The starting design was a 115-residue nanobody (VHH) that could not be placed with confidence on its target, an integron gene cassette protein from Alphaproteobacteria.

Target sequence: MADYYTHFSCLLDVGAPEIAARAVDLYLHLQDEDQESAEPQWHGFDVSRINEPGRSLLWIHSEDSGDVENVVAFVLRCAEEFDLTGLWGFTYSHSCSRPRIDAFGGGAQVLDLGARKSIGWMDAAHWLQAALQGIDPDE

Starting nanobody: QVQLVESGGALVQPGGSLRLSCAASGFTSPYYRLRWYRQAPGKEREWVAGMFIPSGRTSYEDSVKGRFTISRDDARNTVYLQMNSLKPEDTAVYYCNVLAQYHYWGQGTQVTVSS

Predicted structure:
Amino acid sequence: MADYYTHFSCLLDVGAPEIAARAVDLYLHLQDEDQESAEPQWHGFDVSRINEPGRSLLWIHSEDSGDVENVVAFVLRCAEEFDLTGLWGFTYSHSCSRPRIDAFGGGAQVLDLGARKSIGWMDAAHWLQAALQGIDPDE
Amino acid sequence: QVQLVESGGALVQPGGSLRLSCAASGFTSPYYRLRWYRQAPGKEREWVAGMFIPSGRTSYEDSVKGRFTISRDDARNTVYLQMNSLKPEDTAVYYCNVLAQYHYWGQGTQVTVSS
Repeated sequence: MADYYTHFSCLLDVGAPEIAARAVDLYLHLQDEDQESAEPQWHGFDVSRINEPGRSLLWIHSEDSGDVENVVAFVLRCAEEFDLTGLWGFTYSHSCSRPRIDAFGGGAQVLDLGARKSIGWMDAAHWLQAALQGIDPDE
Repeated sequence: QVQLVESGGALVQPGGSLRLSCAASGFTSPYYRLRWYRQAPGKEREWVAGMFIPSGRTSYEDSVKGRFTISRDDARNTVYLQMNSLKPEDTAVYYCNVLAQYHYWGQGTQVTVSS
């Protein structure tokens, strides 16, 4: 039996240590809302603070396996809640416990926090598929 | 001061059982997730089981599903890992991890499964 994984580990600067504490509280609140939801959304990632004095960084990472879209949703929710701005992004990987065909890859996401939206992404498998078909993969 | 204390690690024969404990103290803010990890010699630490504290919902790594059970004693602020049908490949140092504002780790308890 094979297990499939999506992994990531990234940092989000929320601007102040008290905002970082509030962001973890927001994450916990969203987790509580999922308890009553038929369509839970706030899973597939952990959120905590970097344990250094005066830091405003959130550590966002997968645990066993992760969900990239849910991280994007959470970061955009933080941008709205705490009025974050600037560009932010992260990379992720896909892998498998066995050497399964097409199970290995990864990608990246880029967000405009001020505009509250994702503005770009790439995926290694999608890139490779386009290139092998003679299509410009950067389009 | 936050403390996590694991206990219950021992030498046991294959097919045997053990119950690990993780006692949590010193938290001034709520924590929402407790997990067990294990690390065998020369290997990376791996996730084994977890509990979302508010609801008690549990989850398990596939190789331990059906053999290990995580539970909680709210009165003692202690979480347990009942380990049944132990195999030599379960030999590892077992760590308790608590997720709150930060990740917190215990010092580990050694489980050895050997004939």

All structures and binding effects described here were computed and have yet to be tested experimentally. Residues were numbered sequentially along each chain, without an antibody numbering scheme. Substitutions were made only in the nanobody, and each mutant was compared with the parent sequence, meaning the best design up to that point.

The Tyr102Arg mutant ranked worse than the starting design. It exchanged an aromatic ring in CDR3 for a flexible, positively charged side chain. Neither sequence had a reliable binding pose, so the difference could not be traced to any contact.

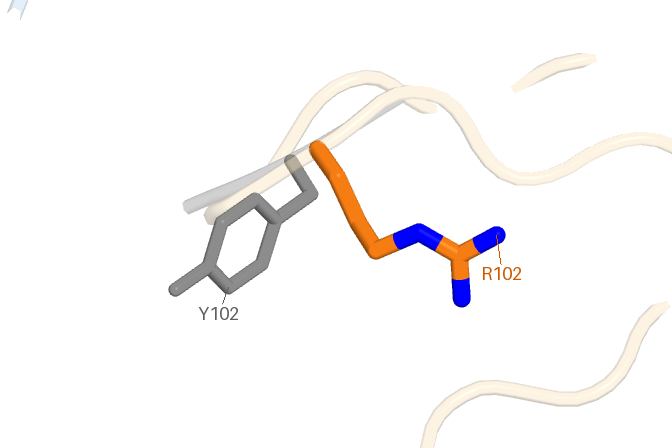
Tyr102Arg, with the old binder overlaid on the new pose, the old side chain in gray and the new in orange; target residues, blue in close-ups, were too distant to be drawn here. Dashes in these pictures mark polar contacts in a single prediction; the discussion ignores those that don't recur across predictions.

Ser55Met + Leu99Ile left predicted binding essentially unchanged and was not carried forward. In this mutant, Met55 in CDR2 lay against the target's helical residues Gln35 and Glu36, while Ile99 in CDR3 only grazed target Leu28, Asp46 and Val47. The parent sequence offered no dependable contacts for comparison.

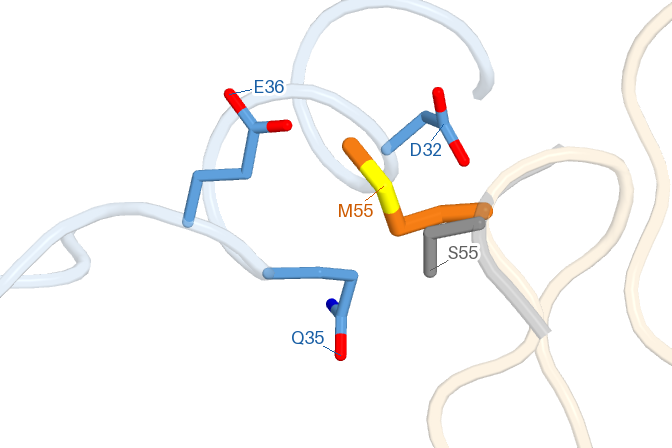
Ser55Met beside target Asp32, Gln35 and Glu36, with the old binder overlaid on the new pose.

Tyr102Glu was predicted to be deleterious, and the nanobody's placement remained uncertain. Since both a positive and a negative charge had fared worse than tyrosine, position 102 may have preferred an uncharged or aromatic side chain.

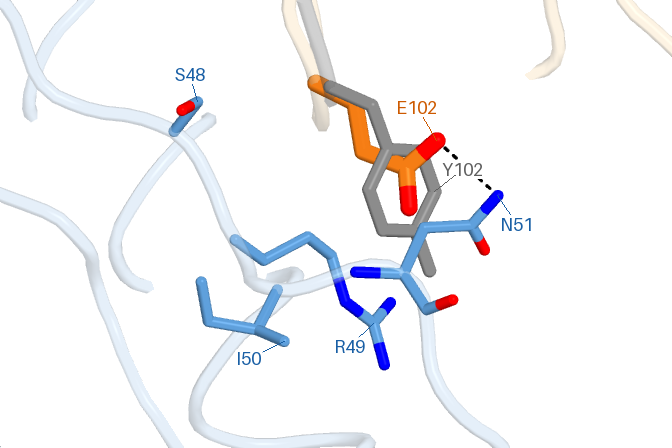
Tyr102Glu with target Ser48, Arg49, Ile50 and Asn51.

Tyr32Glu reduced predicted binding. The substitution put a carboxylate in place of an aromatic ring in CDR1, but without a well-defined complex, the effects of losing the ring and adding the charge could not be distinguished.

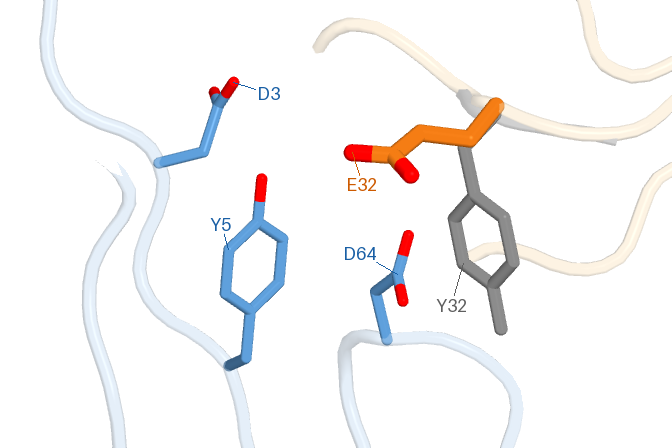
Tyr32Glu near target Asp3, Tyr5 and Asp64, with the old binder overlaid on the new pose.

The double mutant Ala100Asn + Tyr102Trp ranked worse than the parent sequence. Both substitutions enlarged CDR3 side chains, one adding an amide and the other a broader ring system. The pose was still unresolved, and neither change could be singled out as the cause.

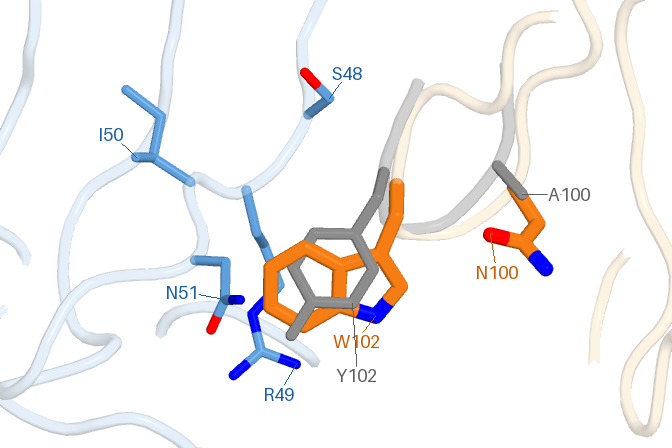
Ala100Asn + Tyr102Trp with target Ser48, Arg49, Ile50 and Asn51.

Gln101Met was predicted to diminish binding. Methionine is similar to glutamine in size but lacks its hydrogen-bonding amide, which suggested a role for polarity at this CDR3 position, although the model was too uncertain to show one.

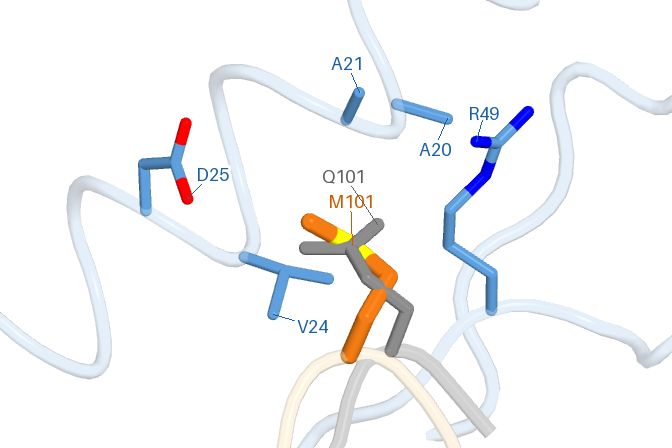
Gln101Met with target Ala20, Ala21, Val24, Asp25 and Arg49.

With Tyr32Ile + Gln101Trp, predicted binding was reduced. The pair removed an aromatic ring from CDR1 and added a bulky one to CDR3. No trustworthy interface emerged to explain the result.

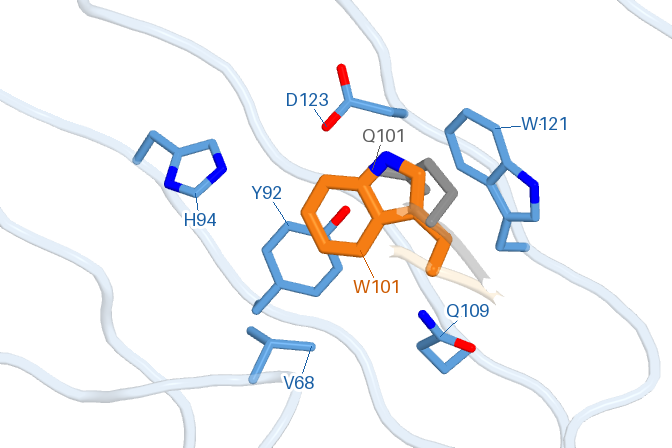
Gln101Trp among target residues including Tyr92, His94 and Trp121, with the old binder overlaid on the new pose.

Ser55Thr + Tyr102Arg ranked worse, leaving the starting design as the parent sequence. The mutant's orientation on the target was ill-defined. Tyr102Arg had already been unfavorable alone, and adding a methyl group at position 55 did not rescue it.

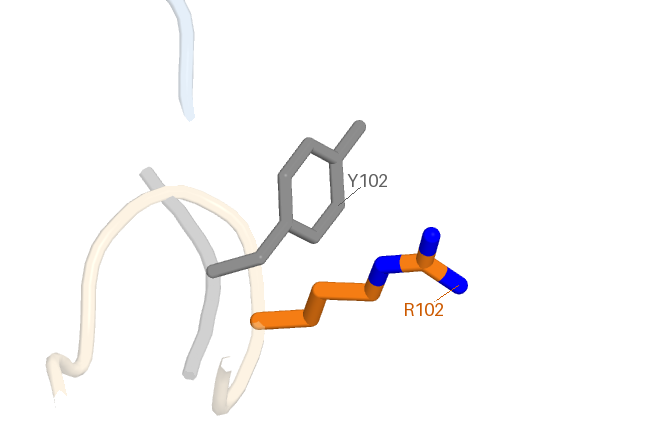
Tyr102Arg in the double mutant, with the old binder overlaid on the new pose and no target residue near enough to be drawn.

Tyr31Arg was predicted to boost binding greatly, and this mutant became the parent sequence. The nanobody now adopted a well-defined pose, in which Arg31 of CDR1 lay along a target helix against Asp25, Leu28 and His29 and formed a salt bridge with Asp25. Arginine probably suited this acidic helix because its aliphatic stem could cover the leucine while its charged tip paired with the aspartate.

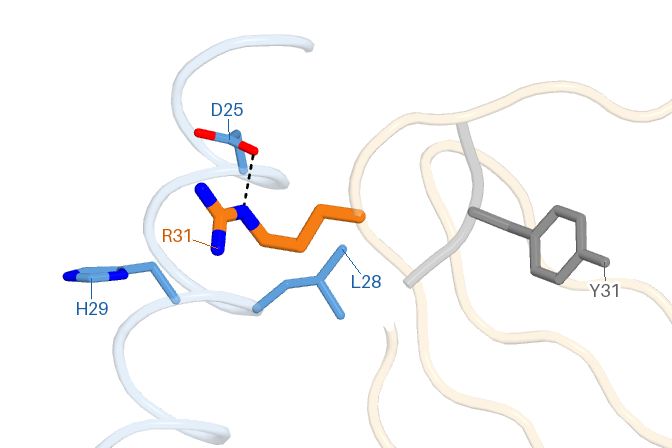
Tyr31Arg with target Asp25, Leu28 and His29, the old binder being overlaid on the new pose.

Arg57Asn was predicted to be neutral and was not retained. Arg57 in CDR2 had formed salt bridges with target Asp32 and Glu36 and a hydrogen bond to the Asp32 backbone. Asparagine gave up the charge pairing but still hydrogen-bonded to Asp32 and, like arginine, rested against target Gln35 and Glu36. A neutral polar residue thus appeared sufficient here, perhaps because these salt bridges did little more than repay the cost of removing water from the charges.

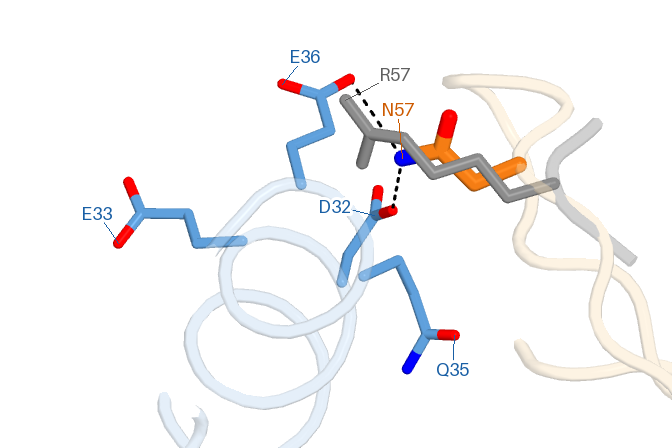
Arg57Asn with target Asp32, Glu33, Gln35 and Glu36.

Leu99Asn reduced predicted binding. Leu99 had nestled against target Tyr27 and Asp46, where the helix adjoined a strand, whereas asparagine only brushed these residues and their neighbors Leu28 and Val47. The loss of nonpolar packing was the likely cause, and a new hydrogen bond from nanobody His103 to target Asp46 did not offset it.

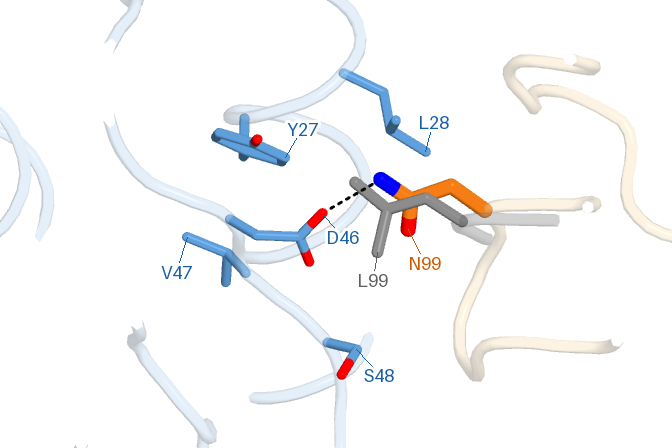
Leu99Asn with target Tyr27, Leu28, Asp46, Val47 and Ser48.

Phe52Asn + Ala100Val ranked far worse than the parent sequence. The Phe52 ring in CDR2 had covered target Gln31, Asp32 and Gln35, but asparagine scarcely reached the latter two. Position 100 made only marginal contact with target Val24 and Leu28 in either form. Elsewhere, nanobody Arg31 lost its packing against target Asp25, and nanobody Arg57 lost its salt bridge and hydrogen bond to target Asp32. Removing the ring plausibly loosened the fit along the helix, though a contribution from valine could not be excluded.

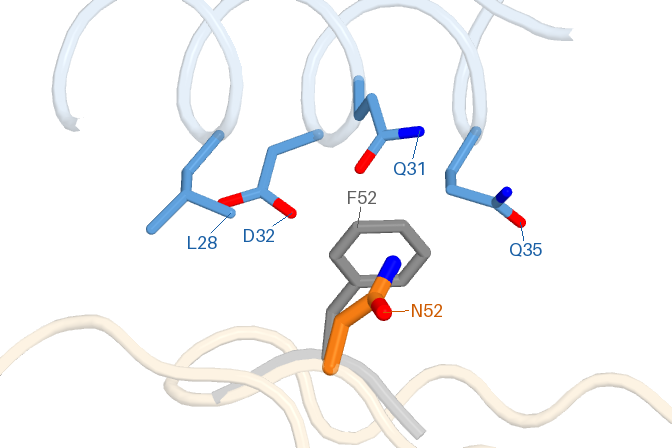
Phe52Asn with target Leu28, Gln31, Asp32 and Gln35.

Arg33His + Gln101Arg was predicted to be strongly deleterious. In the parent sequence, Arg33 of CDR1 hydrogen-bonded to target Gln31. Nanobody Gln101 fitted among target Ala21, Val24 and Arg49, hydrogen-bonding to the Ala21 backbone and pairing its own backbone with that of Arg49. The mutant could no longer be positioned reliably. His33 may have been too short to reach its partner, or Arg101 may have been crowded or repelled beside the target's arginine; the two effects were not separated.

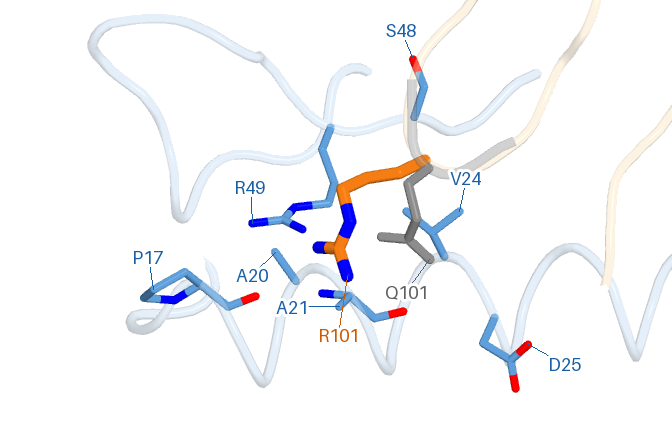
Gln101Arg near target Ala21, Val24, Asp25 and Arg49, with the mutant overlaid on the earlier design's pose.

For Leu99Ile + Tyr102Thr, predicted binding was sharply reduced, and the pose became uncertain. Leu99 had sat against target Tyr27 and Asp46, and Tyr102 had spread over target Arg49, Ile50 and Asn51. Threonine could hardly have covered the same surface, an interpretation consistent with the earlier losses at position 102. Isoleucine had been part of a neutral pair before, but in a different parent sequence, so its altered branching might also have mattered.

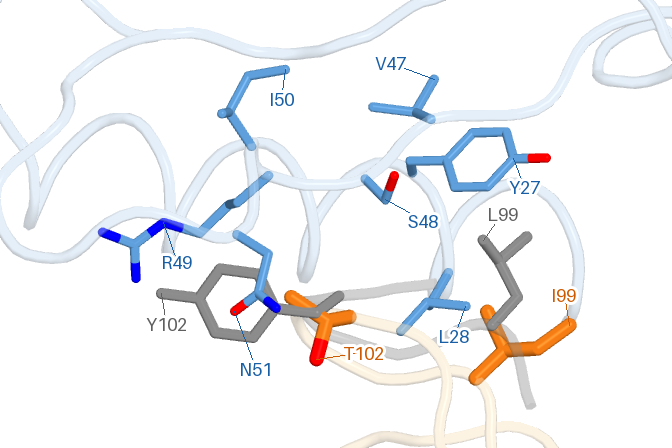
Leu99Ile + Tyr102Thr with target Tyr27, Leu28 and Val47 through Asn51.

Ser59Asn + His103Asn improved predicted binding, and both substitutions joined Tyr31Arg in the parent sequence. Ser59 in CDR2 had only just reached target Gln35, whereas the longer asparagine formed a hydrogen bond with it. In CDR3, the hydrogen bond from His103 to target His61 was lost, leaving Asn103 in light contact with target Asp46, Ser48 and His61. The new bond to Gln35 offered the simpler explanation, but neither substitution was tested alone.

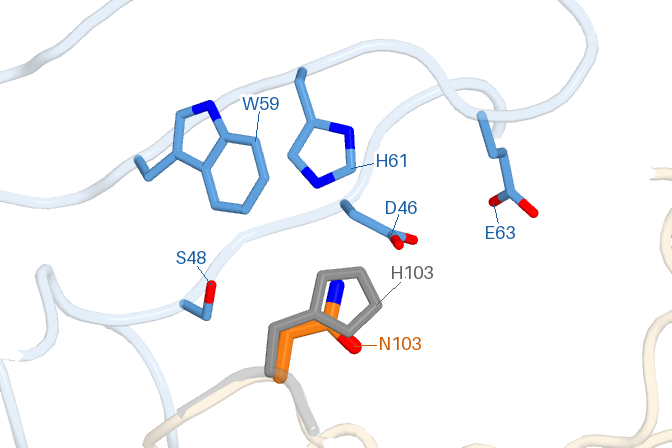
His103Asn with target Asp46, Ser48, Trp59, His61 and Glu63.

Arg31Tyr, which restored the starting residue, ranked far worse. Tyrosine lay against the same target residues as arginine, namely Asp25, Leu28 and His29, but could not form the salt bridge. A hydrogen bond gained between nanobody Gln101 and target Asp25 did not compensate. Because the packing partners were preserved, the comparison pointed to charge as arginine's main advantage.

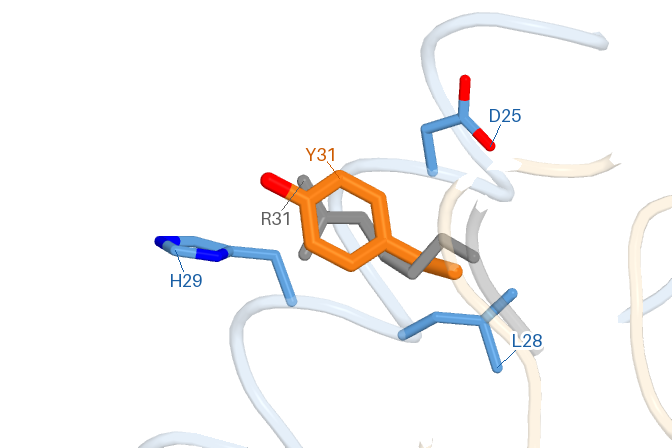
Arg31Tyr with target Asp25, Leu28 and His29.

Leu99Tyr was predicted to diminish binding severely. Tyrosine kept leucine's packing against target Tyr27, Leu28 and Asp46 and added a hydrogen bond to the backbone of target Val47, while nanobody Arg31 gained one to target His29. These contacts did not account for the loss. Taken with Leu99Asn, the result suggested that the site accommodated polar groups poorly, and the ring may also have been too bulky.

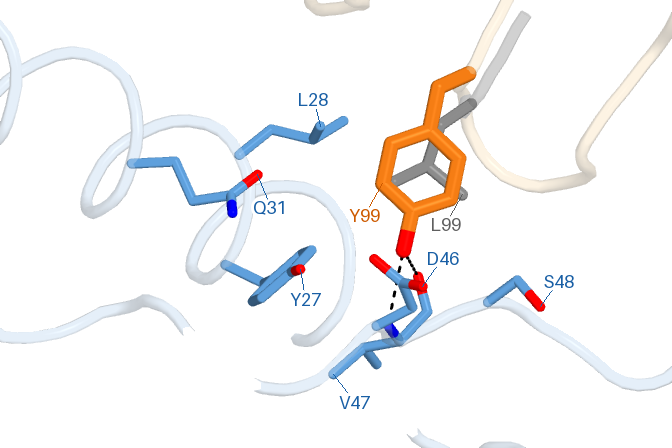
Leu99Tyr with target Tyr27, Leu28, Gln31, Asp46, Val47 and Ser48.

The Asn59Trp mutant ranked worse than the parent sequence. Tryptophan lost the hydrogen bond to target Gln35 and made only glancing contact with it. Nanobody Arg31 also lost its salt bridge to target Asp25 and its packing against Asp25 and His29, suggesting that the large ring had shifted the binder. New contacts from nanobody Glu44 to target Tyr5 and from nanobody Gln101 to target Asp25 did not make up the difference.

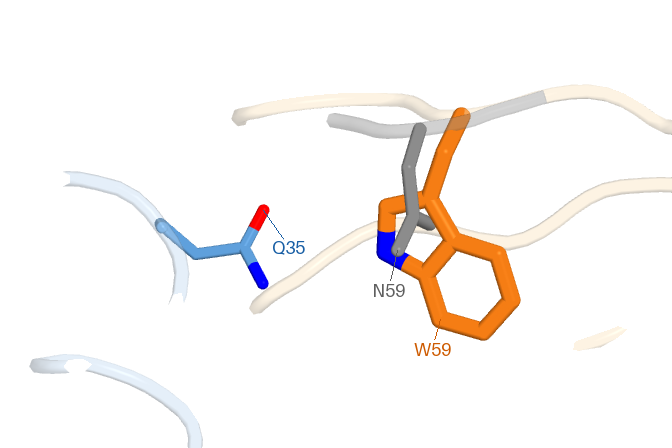
Asn59Trp with target Gln35.

The best design overall was Tyr31Arg + Ser59Asn + His103Asn, which ranked far better than the starting design and had a confidently predicted interface.

Final nanobody: QVQLVESGGALVQPGGSLRLSCAASGFTSPRYRLRWYRQAPGKEREWVAGMFIPSGRTNYEDSVKGRFTISRDDARNTVYLQMNSLKPEDTAVYYCNVLAQYNYWGQGTQVTVSS

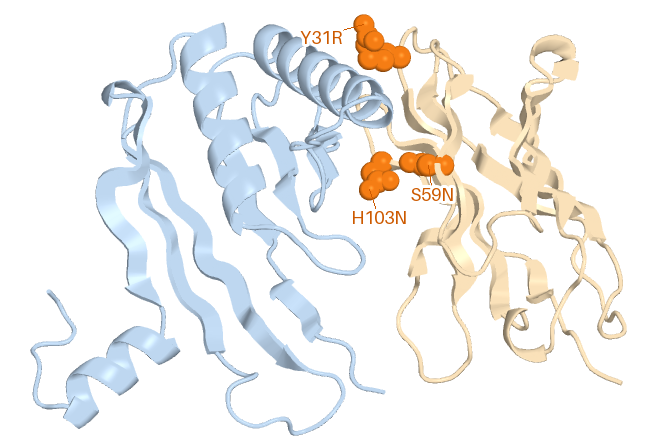
The whole final complex, with the target in pale blue, the nanobody in pale orange and the side chains changed by Tyr31Arg + Ser59Asn + His103Asn as orange spheres.

Taken together, the predictions favored a binder that followed the target's acidic helix with CDR1 and CDR2 and spanned the helix and adjoining strand with CDR3. The clearest preference was for arginine at nanobody position 31, paired with target Asp25 and supported by substitutions in both directions. Further along the helix, the favored design used Arg33 to hydrogen-bond to target Gln31, an aromatic Phe52 for packing, and the small polar residues Ser55 and Asn59 to bond to target Asp32 and Gln35, respectively. The evidence for Arg33 and Phe52, like the gain from Asn59 and Asn103, came from double mutants. Position 57 accepted either arginine or asparagine, so not every modelled salt bridge was needed.

In CDR3, the predictions favored a medium-sized, nonpolar leucine at position 99, a glutamine at 101 that bonded to the target backbone, and a tyrosine at 102 lying over target Arg49 to Asn51. Nanobody Arg35, Tyr37 and Trp47 added polar contacts with target Asp46, Glu63 and Asp64, respectively, but were never varied. The changes to avoid were loss of the positive charge at 31, asparagine or tyrosine at 99, charged residues at 102, glutamate at 32, tryptophan at 59, and replacement of the amide at 101 or, more tentatively, the ring at 52. Extra hydrogen bonds did not rescue predicted binding when the salt bridge at position 31 or the leucine at 99 was lost.